# Fitting a helical minibinder to a RING-type E3 ubiquitin transferase

The starting design is a helical minibinder of 82 residues with no reliably predicted way of sitting on its target, a RING-type E3 ubiquitin transferase from the fish group Percomorphaceae.

Target sequence, possibly a single domain of the protein: MEKNLVEPVPQFIPQHLICPLTKKMFVDPVKTAYGTVYERKAIEEHLKKNQYDPLAGPGNELEMNDIRADQDMKKRVMDHRSRQIRF

Starting binder: SIAASDALLLKSPAVQARIKELKTTIRNLVKESNSEDLHDMAMQEIIKTGKKTGVSVKALRKAVRPEMKAVNAKLKEIAAAQ

Computed backbone of the complex, before any changes:
Amino acid sequence: MEKNLVEPVPQFIPQHLICPLTKKMFVDPVKTAYGTVYERKAIEEHLKKNQYDPLAGPGNELEMNDIRADQDMKKRVMDHRSRQIRF
Amino acid sequence: SIAASDALLLKSPAVQARIKELKTTIRNLVKESNSEDLHDMAMQEIIKTGKKTGVSVKALRKAVRPEMKAVNAKLKEIAAAQ
């Protein structure tokens, strides 16, 4: 009875919170004008080698300065984490 | 660099007319919008024009570089006002 005041809550990660490049929940999501969202470090690494949006395809050019922080996705992730962490 | 197909398309008067419309649209965004999303809004117009004309985003970005400089200057003003 005594250990931990709260039982662990199972972690659910909705697919829309998962970066398509890393297959992990977003930490620092960035968006492109093509409507795609990526983990910042992952898309930056891609852009060092290839200047296109990976999901939109090679004909859809993308430069390092085109990515922007996705504040809406960041909020969604933070809200999800708040619901999963109980004290 | 601009691809050979872009160079041919850019000679077309119809494509040049579309690029002129794109420049006007971006200038109007800069004048009329106070949105932090201004860069993405302008890039979306560039992408739309590319789909209509077949010209690459890279070539269109070069064609509208002065307008994109105005976008970035406006964003700096918006950030400084916050």
């Amino acid at each position: 009875m005594e250990k931990n005041l709260v039982e662990p809550v199972p972690q659910f990660i909705p697919q829309h919170l998962i970066c398509p490049l890393t297959k992990k929940m977003f930490v620092d999501p960035v968006k492109t004008a093509y409507g795609t969202v990526y983990e910042r470090k992952a898309i930056e690494e891609h852009l060092k080698k290839n200047q296109y949006d990976p999901l939109a395809g090679p004909g859809n050019e993308l430069e390092m300065n085109d990515i922007r922080a996705d504040q809406d996705m960041k909020k969604r992730v933070m809200d999800h984490r708040s619901r999963q962490i109980r004290f | 660099s601009i691809a050979a197909s872009d160079a041919l398309l850019l000679k077309s008067p119809a494509v040049q007319a579309r690029i002129k419309e794109l420049k006007t649209t971006i200038r109007n965004l800069v004048k009329e919008s106070n949105s932090e999303d201004l860069h993405d809004m302008a890039m979306q117009e560039i992408i739309k024009t590319g789909k209509k004309t077949g010209v690459s985003v890279k070539a269109l970005r070069k064609a509208v570089r002065p307008e994109m400089k105005a976008v970035n200057a406006k964003l700096k003003e918006i950030a400084a006002a916050q």

Every structure and verdict here is computed, and none comes from an experiment. Each round makes replacements in the best binder so far, the incumbent, and is judged against it.

## Helix 3 and its neighbours

Round 1. What happens when M41Q puts a polar amide in place of a methionine in helix 3?

Prediction: The replacement is tolerated but brings no gain. The binder's placement stays uncertain, and the starting design remains the incumbent.

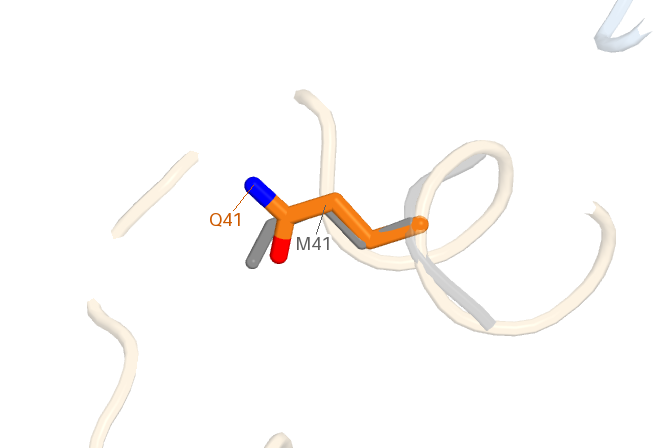
M41Q, with the old side chain gray and the new one orange; target residues, blue in other close-ups, are too distant to draw. Only one of the repeated predictions is pictured each time, with dashes for its possible hydrogen bonds; the discussion ignores those that don't recur across predictions.

Round 2. How does D37N/D40E fare, neutralizing a loop aspartate and lengthening one in helix 3?

Prediction: The pair is damaging and is dropped. Neither design docks reliably, so contacts cannot explain why.

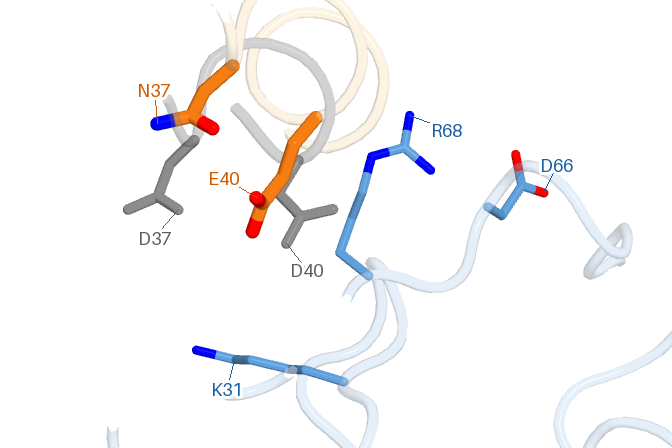
D37N/D40E with target Lys31, Asp66 and Arg68.

Round 3. What about D6E/K58A, which extends an acid in helix 1 and removes a positive charge from helix 4?

Prediction: This too is damaging. The pose remains unsettled, and the two effects cannot be separated.

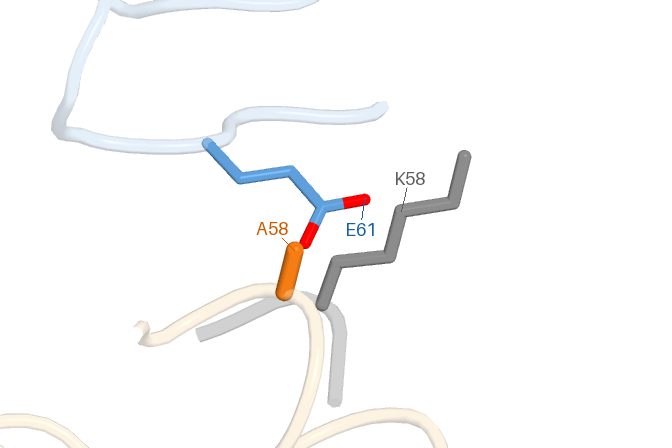
K58A with target Glu61.

Round 4. Q44D/R61P adds an acid to helix 3 and a proline to helix 4. What should we expect?

Prediction: Together they are damaging, still with no dependable pose. Proline lacks the backbone hydrogen that helices bond through, so it may disturb helix 4.

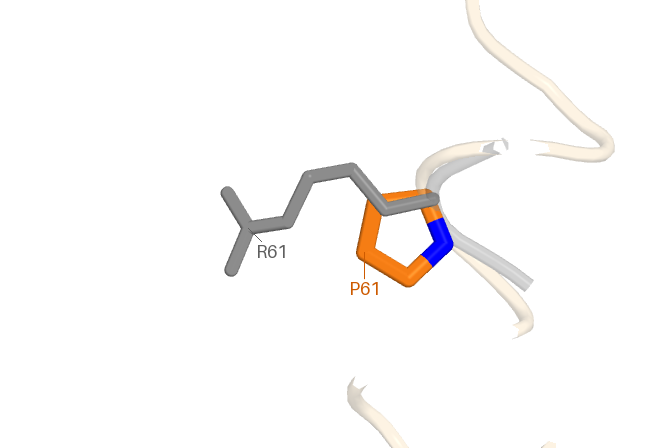
R61P, with the old binder laid onto the new pose and no target residue near enough to draw.

Round 5. Does it matter if H39Q trades a histidine ring in helix 3 for a flexible amide?

Prediction: It does, and the trade is damaging. Histidine seems preferable, though no trustworthy interface shows why.

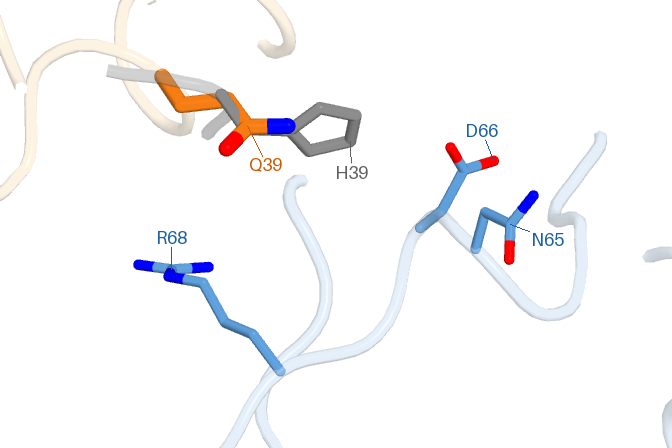
H39Q with target Asn65, Asp66 and Arg68.

## Helices 3 and 4 together

Round 6. M43L/R61N puts a branched hydrophobic residue in helix 3 and a short, neutral one in helix 4. Which way does this go?

Prediction: The combination is damaging, and the binder still finds no clear seat.

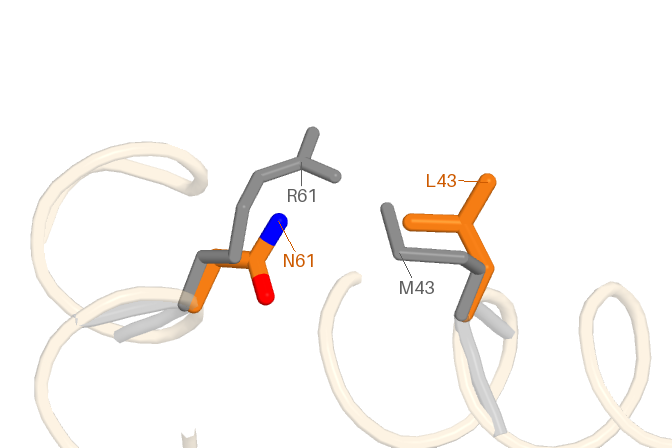
M43L/R61N, with the old binder laid onto the new pose and no target residue in range.

Round 7. What does K58A do without a companion replacement in helix 1?

Prediction: Even alone it is damaging, so it may account for round 3. The uncertain docking offers no structural reason.

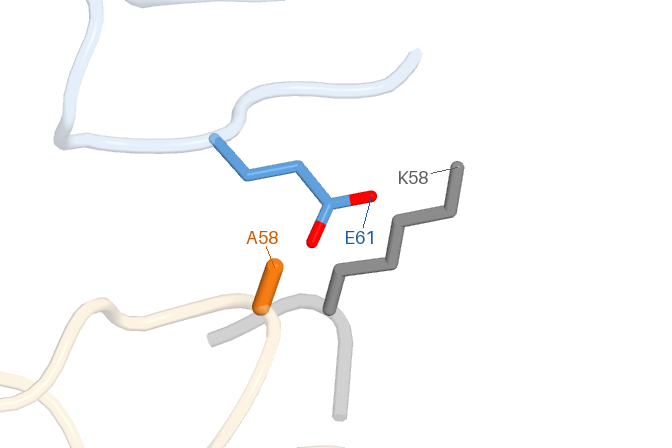
K58A with target Glu61.

Round 8. D40F/V57I exchanges an acid in helix 3 for an aromatic ring and enlarges a valine in helix 4. What follows?

Prediction: The pair is advantageous and becomes the incumbent, now with a well-defined pose. Binder Phe40 rests against target Lys31, Thr32, Ala33 and Arg68, while binder Ile57 meets target Glu61. A ring plausibly covers the nonpolar parts of that patch better than a water-loving carboxylate, although this round cannot divide the credit.

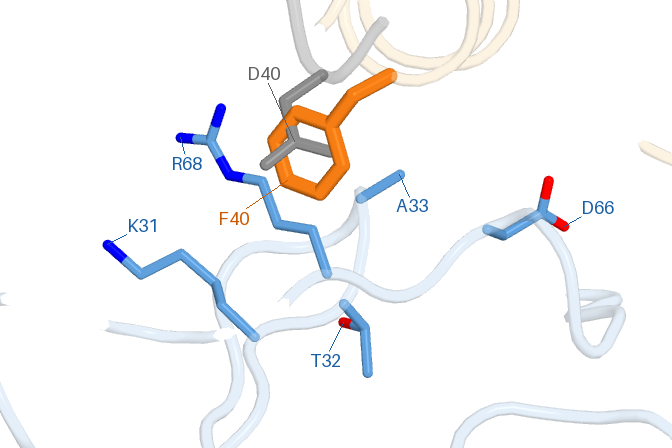
D40F with target Lys31, Thr32, Ala33, Asp66 and Arg68.

Round 9. With binder Phe40 on that patch, binder Arg61 forms salt bridges to target Glu61, Glu63 and Asp66. What comes of F40Y/R61N?

Prediction: It is severely damaging, and the defined pose disappears. Asparagine cannot form salt bridges, and tyrosine's hydroxyl may be costly to bury. Either could be responsible, and neither is kept.

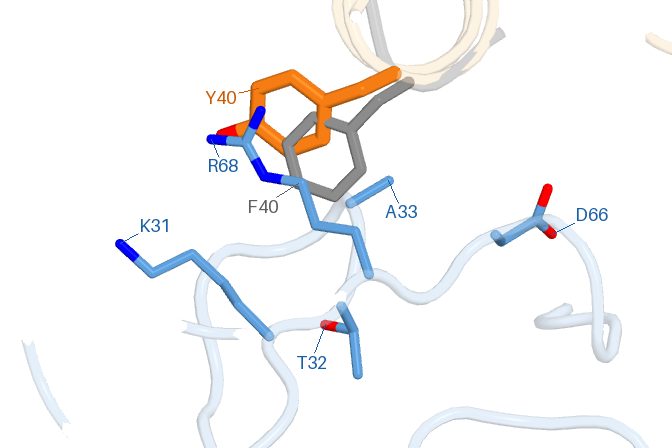
F40Y laid onto the earlier pose, with target Lys31, Thr32, Ala33, Asp66 and Arg68.

## Along the target's loops

Round 10. Binder Ile57 leans on target Glu61. What if I57L moves the side chain's branch point?

Prediction: The move is advantageous and is carried forward. Binder Leu57 lies against target Tyr34, and binder Gln44 and Arg61 gain packing with target Ala33 and Glu61, respectively. Some contacts go, including a hydrogen bond from binder His39 to the backbone of target Asn65. The benefit may come from the interface settling differently as a whole.

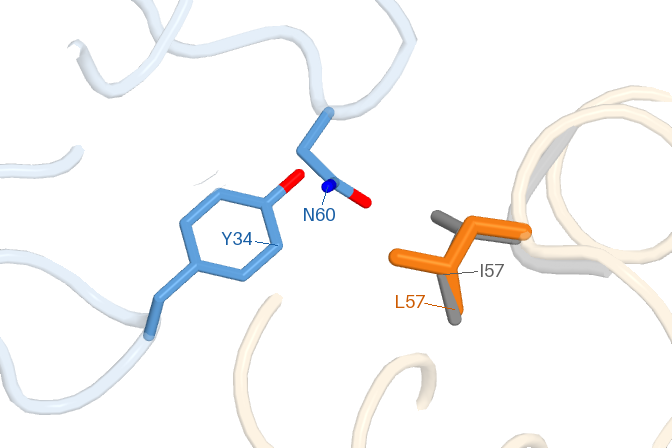
I57L with target Tyr34 and Asn60, the old binder laid onto the new pose.

Round 11. Binder His39 touches target Asn65 and hydrogen-bonds to Asp66, while binder Phe40 nestles among target Thr32, Ala33, Asp66, Ile67 and Arg68. How does H39W/F40D compare?

Prediction: Strongly damaging, it leaves no credible pose and is discarded. The new aspartate would put a negative charge near target Asp66 where a ring used to fit, and tryptophan may be too bulky next door.

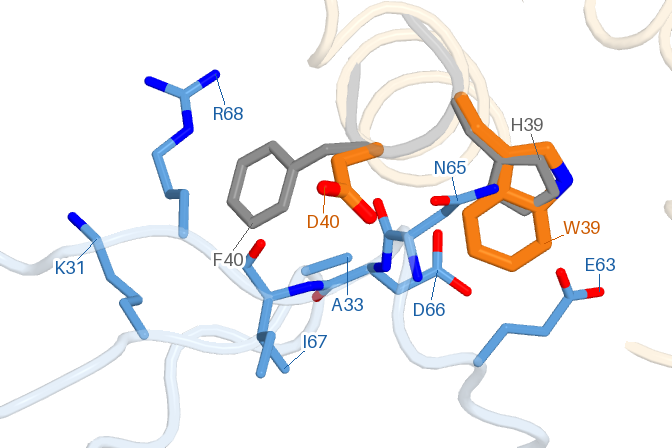
H39W/F40D laid onto the earlier pose, with target residues including Ala33, Asn65, Asp66 and Arg68.

Round 12. Binder Leu57 contacts target Tyr34, and binder Arg61 pairs with target Glu61. What happens when L57I/R61K restores isoleucine and swaps one positive side chain for another?

Prediction: The result is highly advantageous and takes over as incumbent. Binder Lys61 forms salt bridges with target Glu61 and Glu63, while binder Ile57 only grazes target Tyr34 and Gly59 through Glu61. This design differs from that of round 8 only by R61K, which points to lysine as the source of the gain. Perhaps its compact charged tip suits this acidic loop better than arginine's broad one.

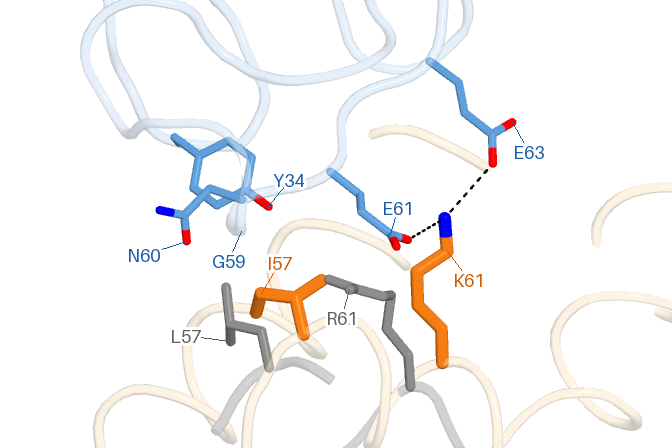
L57I/R61K with target Tyr34, Gly59, Asn60, Glu61 and Glu63.

## From target Glu61 to Arg68

Round 13. Binder Asp37 makes a salt bridge with target Arg68, which also borders binder Phe40. What does D37Y/F40N do to this corner?

Prediction: The pair is badly damaging, and the docking becomes uncertain again. Losing the ring's packing at binder position 40 is a likely cause, but the tyrosine could contribute. The incumbent stands.

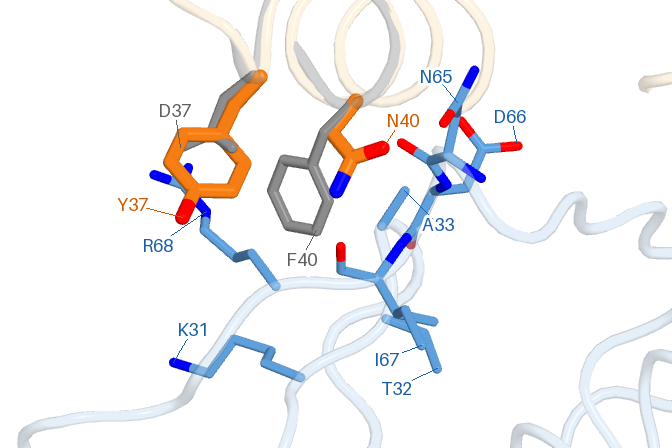
D37Y/F40N laid onto the earlier pose, with target residues including Thr32, Ala33, Ile67 and Arg68.

Round 14. Binder His39 hydrogen-bonds to target Asp66, and binder Lys61 pairs with target Glu61 and Glu63. How do the two arginines of H39R/K61R fare?

Prediction: They are severely damaging and are not adopted. Both form salt bridges with target Glu63 and Asp66, yet binder Phe40 loses its backbone hydrogen bond to target Asn65 and its contact with Asp66, and binder Met43 leaves target Ala33. The new charge pairs apparently fail to repay a poorer fit of helix 3.

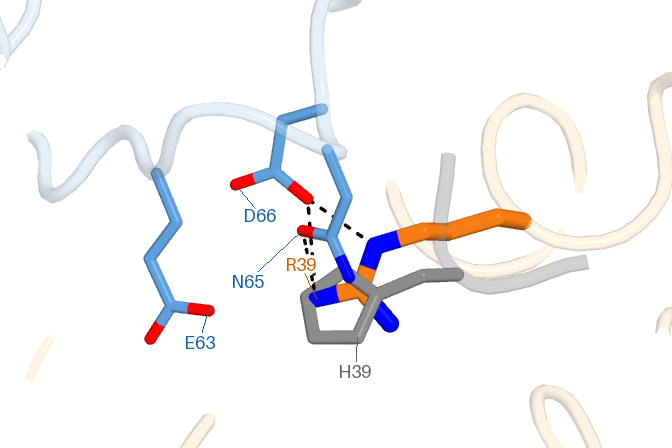
H39R with target Glu63, Asn65 and Asp66.

Round 15. Binder Phe40 spans target Thr32, Ala33 and Asp66 through Arg68. What happens with the smaller, more polar ring of F40H?

Prediction: This single replacement is strongly damaging. Binder His40 reaches only target Lys31 and Ala33, and binder Asp37 switches its salt bridge from target Arg68 to Lys31. Aromaticity alone seems insufficient without phenylalanine's size and nonpolar surface.

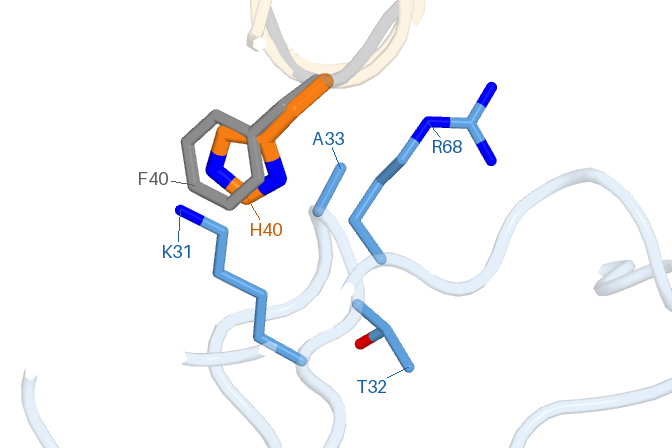
F40H with target Lys31, Thr32, Ala33 and Arg68, the old binder laid onto the new pose.

Round 16. In the unchanged incumbent, Asp37 pairs with target Arg68. What if D37N keeps the shape and removes the charge?

Prediction: The replacement is tolerated, without displacing the incumbent. Binder Asn37 still lies against target Arg68, and binder Lys58 gains contact with target Glu61. The salt bridge appears dispensable.

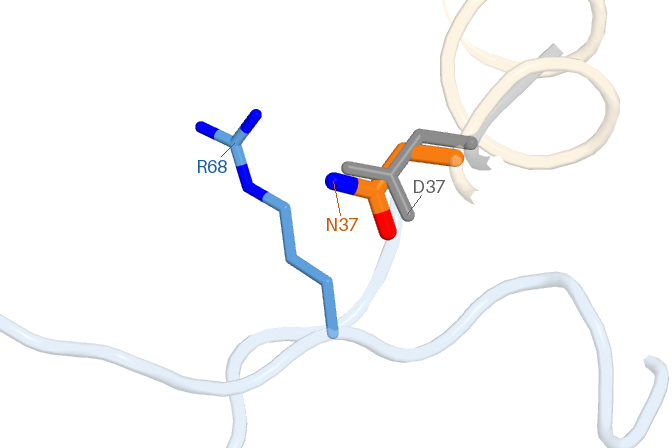
D37N with target Arg68.

Round 17. Binder Phe40 sits between target Ala33 and Arg68. How does F40R, with its long, positive side chain, do there?

Prediction: It is heavily damaging, so phenylalanine stays. The pose shifts, and binder His39 loses its hydrogen bond to target Asp66. Binder Arg40 touches target Lys31, Thr32 and Ala33, where the lysine's like charge probably repels it.

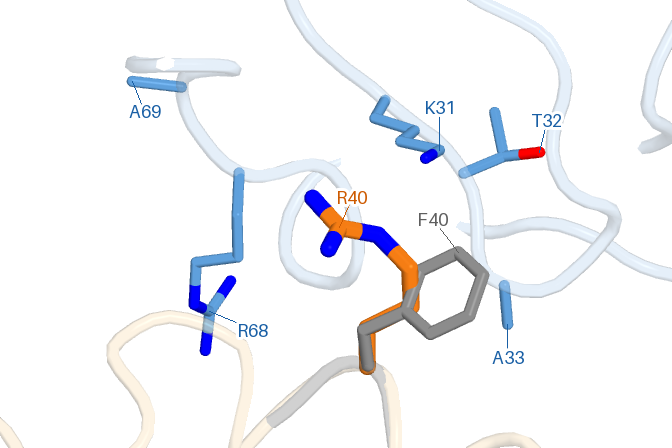
F40R with target Lys31, Thr32, Ala33, Arg68 and Ala69, the old binder laid onto the new pose.

Round 18. Binder Lys58 just brushes target Glu61. What does shortening it with K58S do?

Prediction: Serine is tolerated, and the incumbent is retained. Its contact with target Glu61 is equally faint, suggesting a peripheral position in this pose. That leaves the cost of K58A in the starting design unexplained.

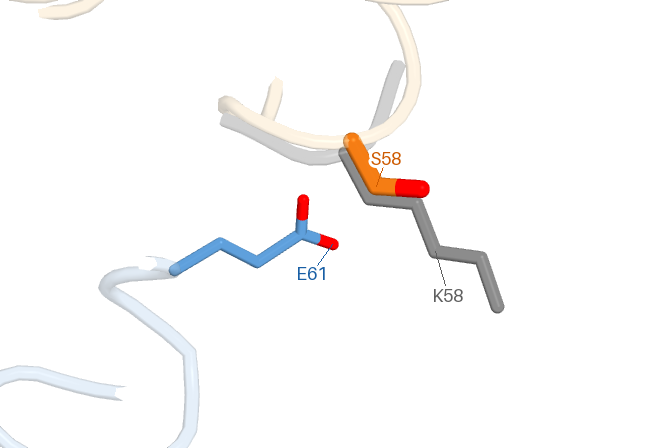
K58S with target Glu61.

## The whole interface

The best design is that of round 12, carrying D40F/V57I/R61K. Together these replacements are predicted to be highly advantageous over the start, with a confidently modelled interface.

Final binder: SIAASDALLLKSPAVQARIKELKTTIRNLVKESNSEDLHFMAMQEIIKTGKKTGVSIKALKKAVRPEMKAVNAKLKEIAAAQ

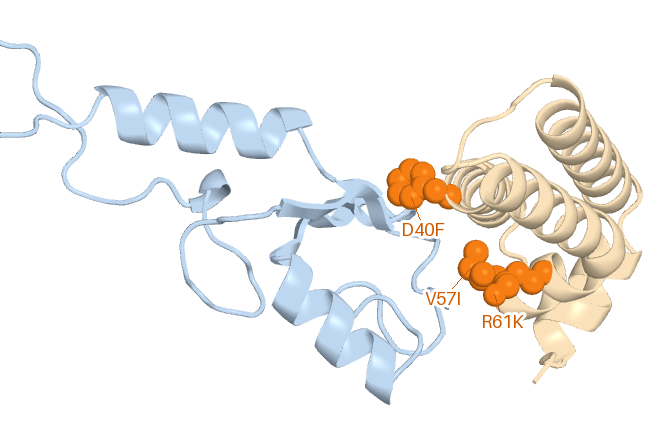
The final complex, with the target pale blue, the binder pale orange and side chains that differ from the start as orange spheres.

What does this target want from a binder? Above all, the predictions favor phenylalanine at binder position 40, lying across target Thr32, Ala33 and Asp66 through Arg68, with a backbone hydrogen bond to target Asn65. Beside it they favor binder His39, which hydrogen-bonds to target Asp66. Binder Met43, Gln44 and Ile47 extend the packing around target Ala33, though none is tested alone. On helix 4, they favor lysine over arginine at position 61, facing target Glu61 and Glu63.

There is more freedom at binder positions 37 and 58, where asparagine and serine, respectively, are tolerated in the final pose, and position 57 accommodates isoleucine or leucine. The predictions argue against polar or charged residues at binder position 40, and against adding salt bridges at the expense of close packing along helix 3.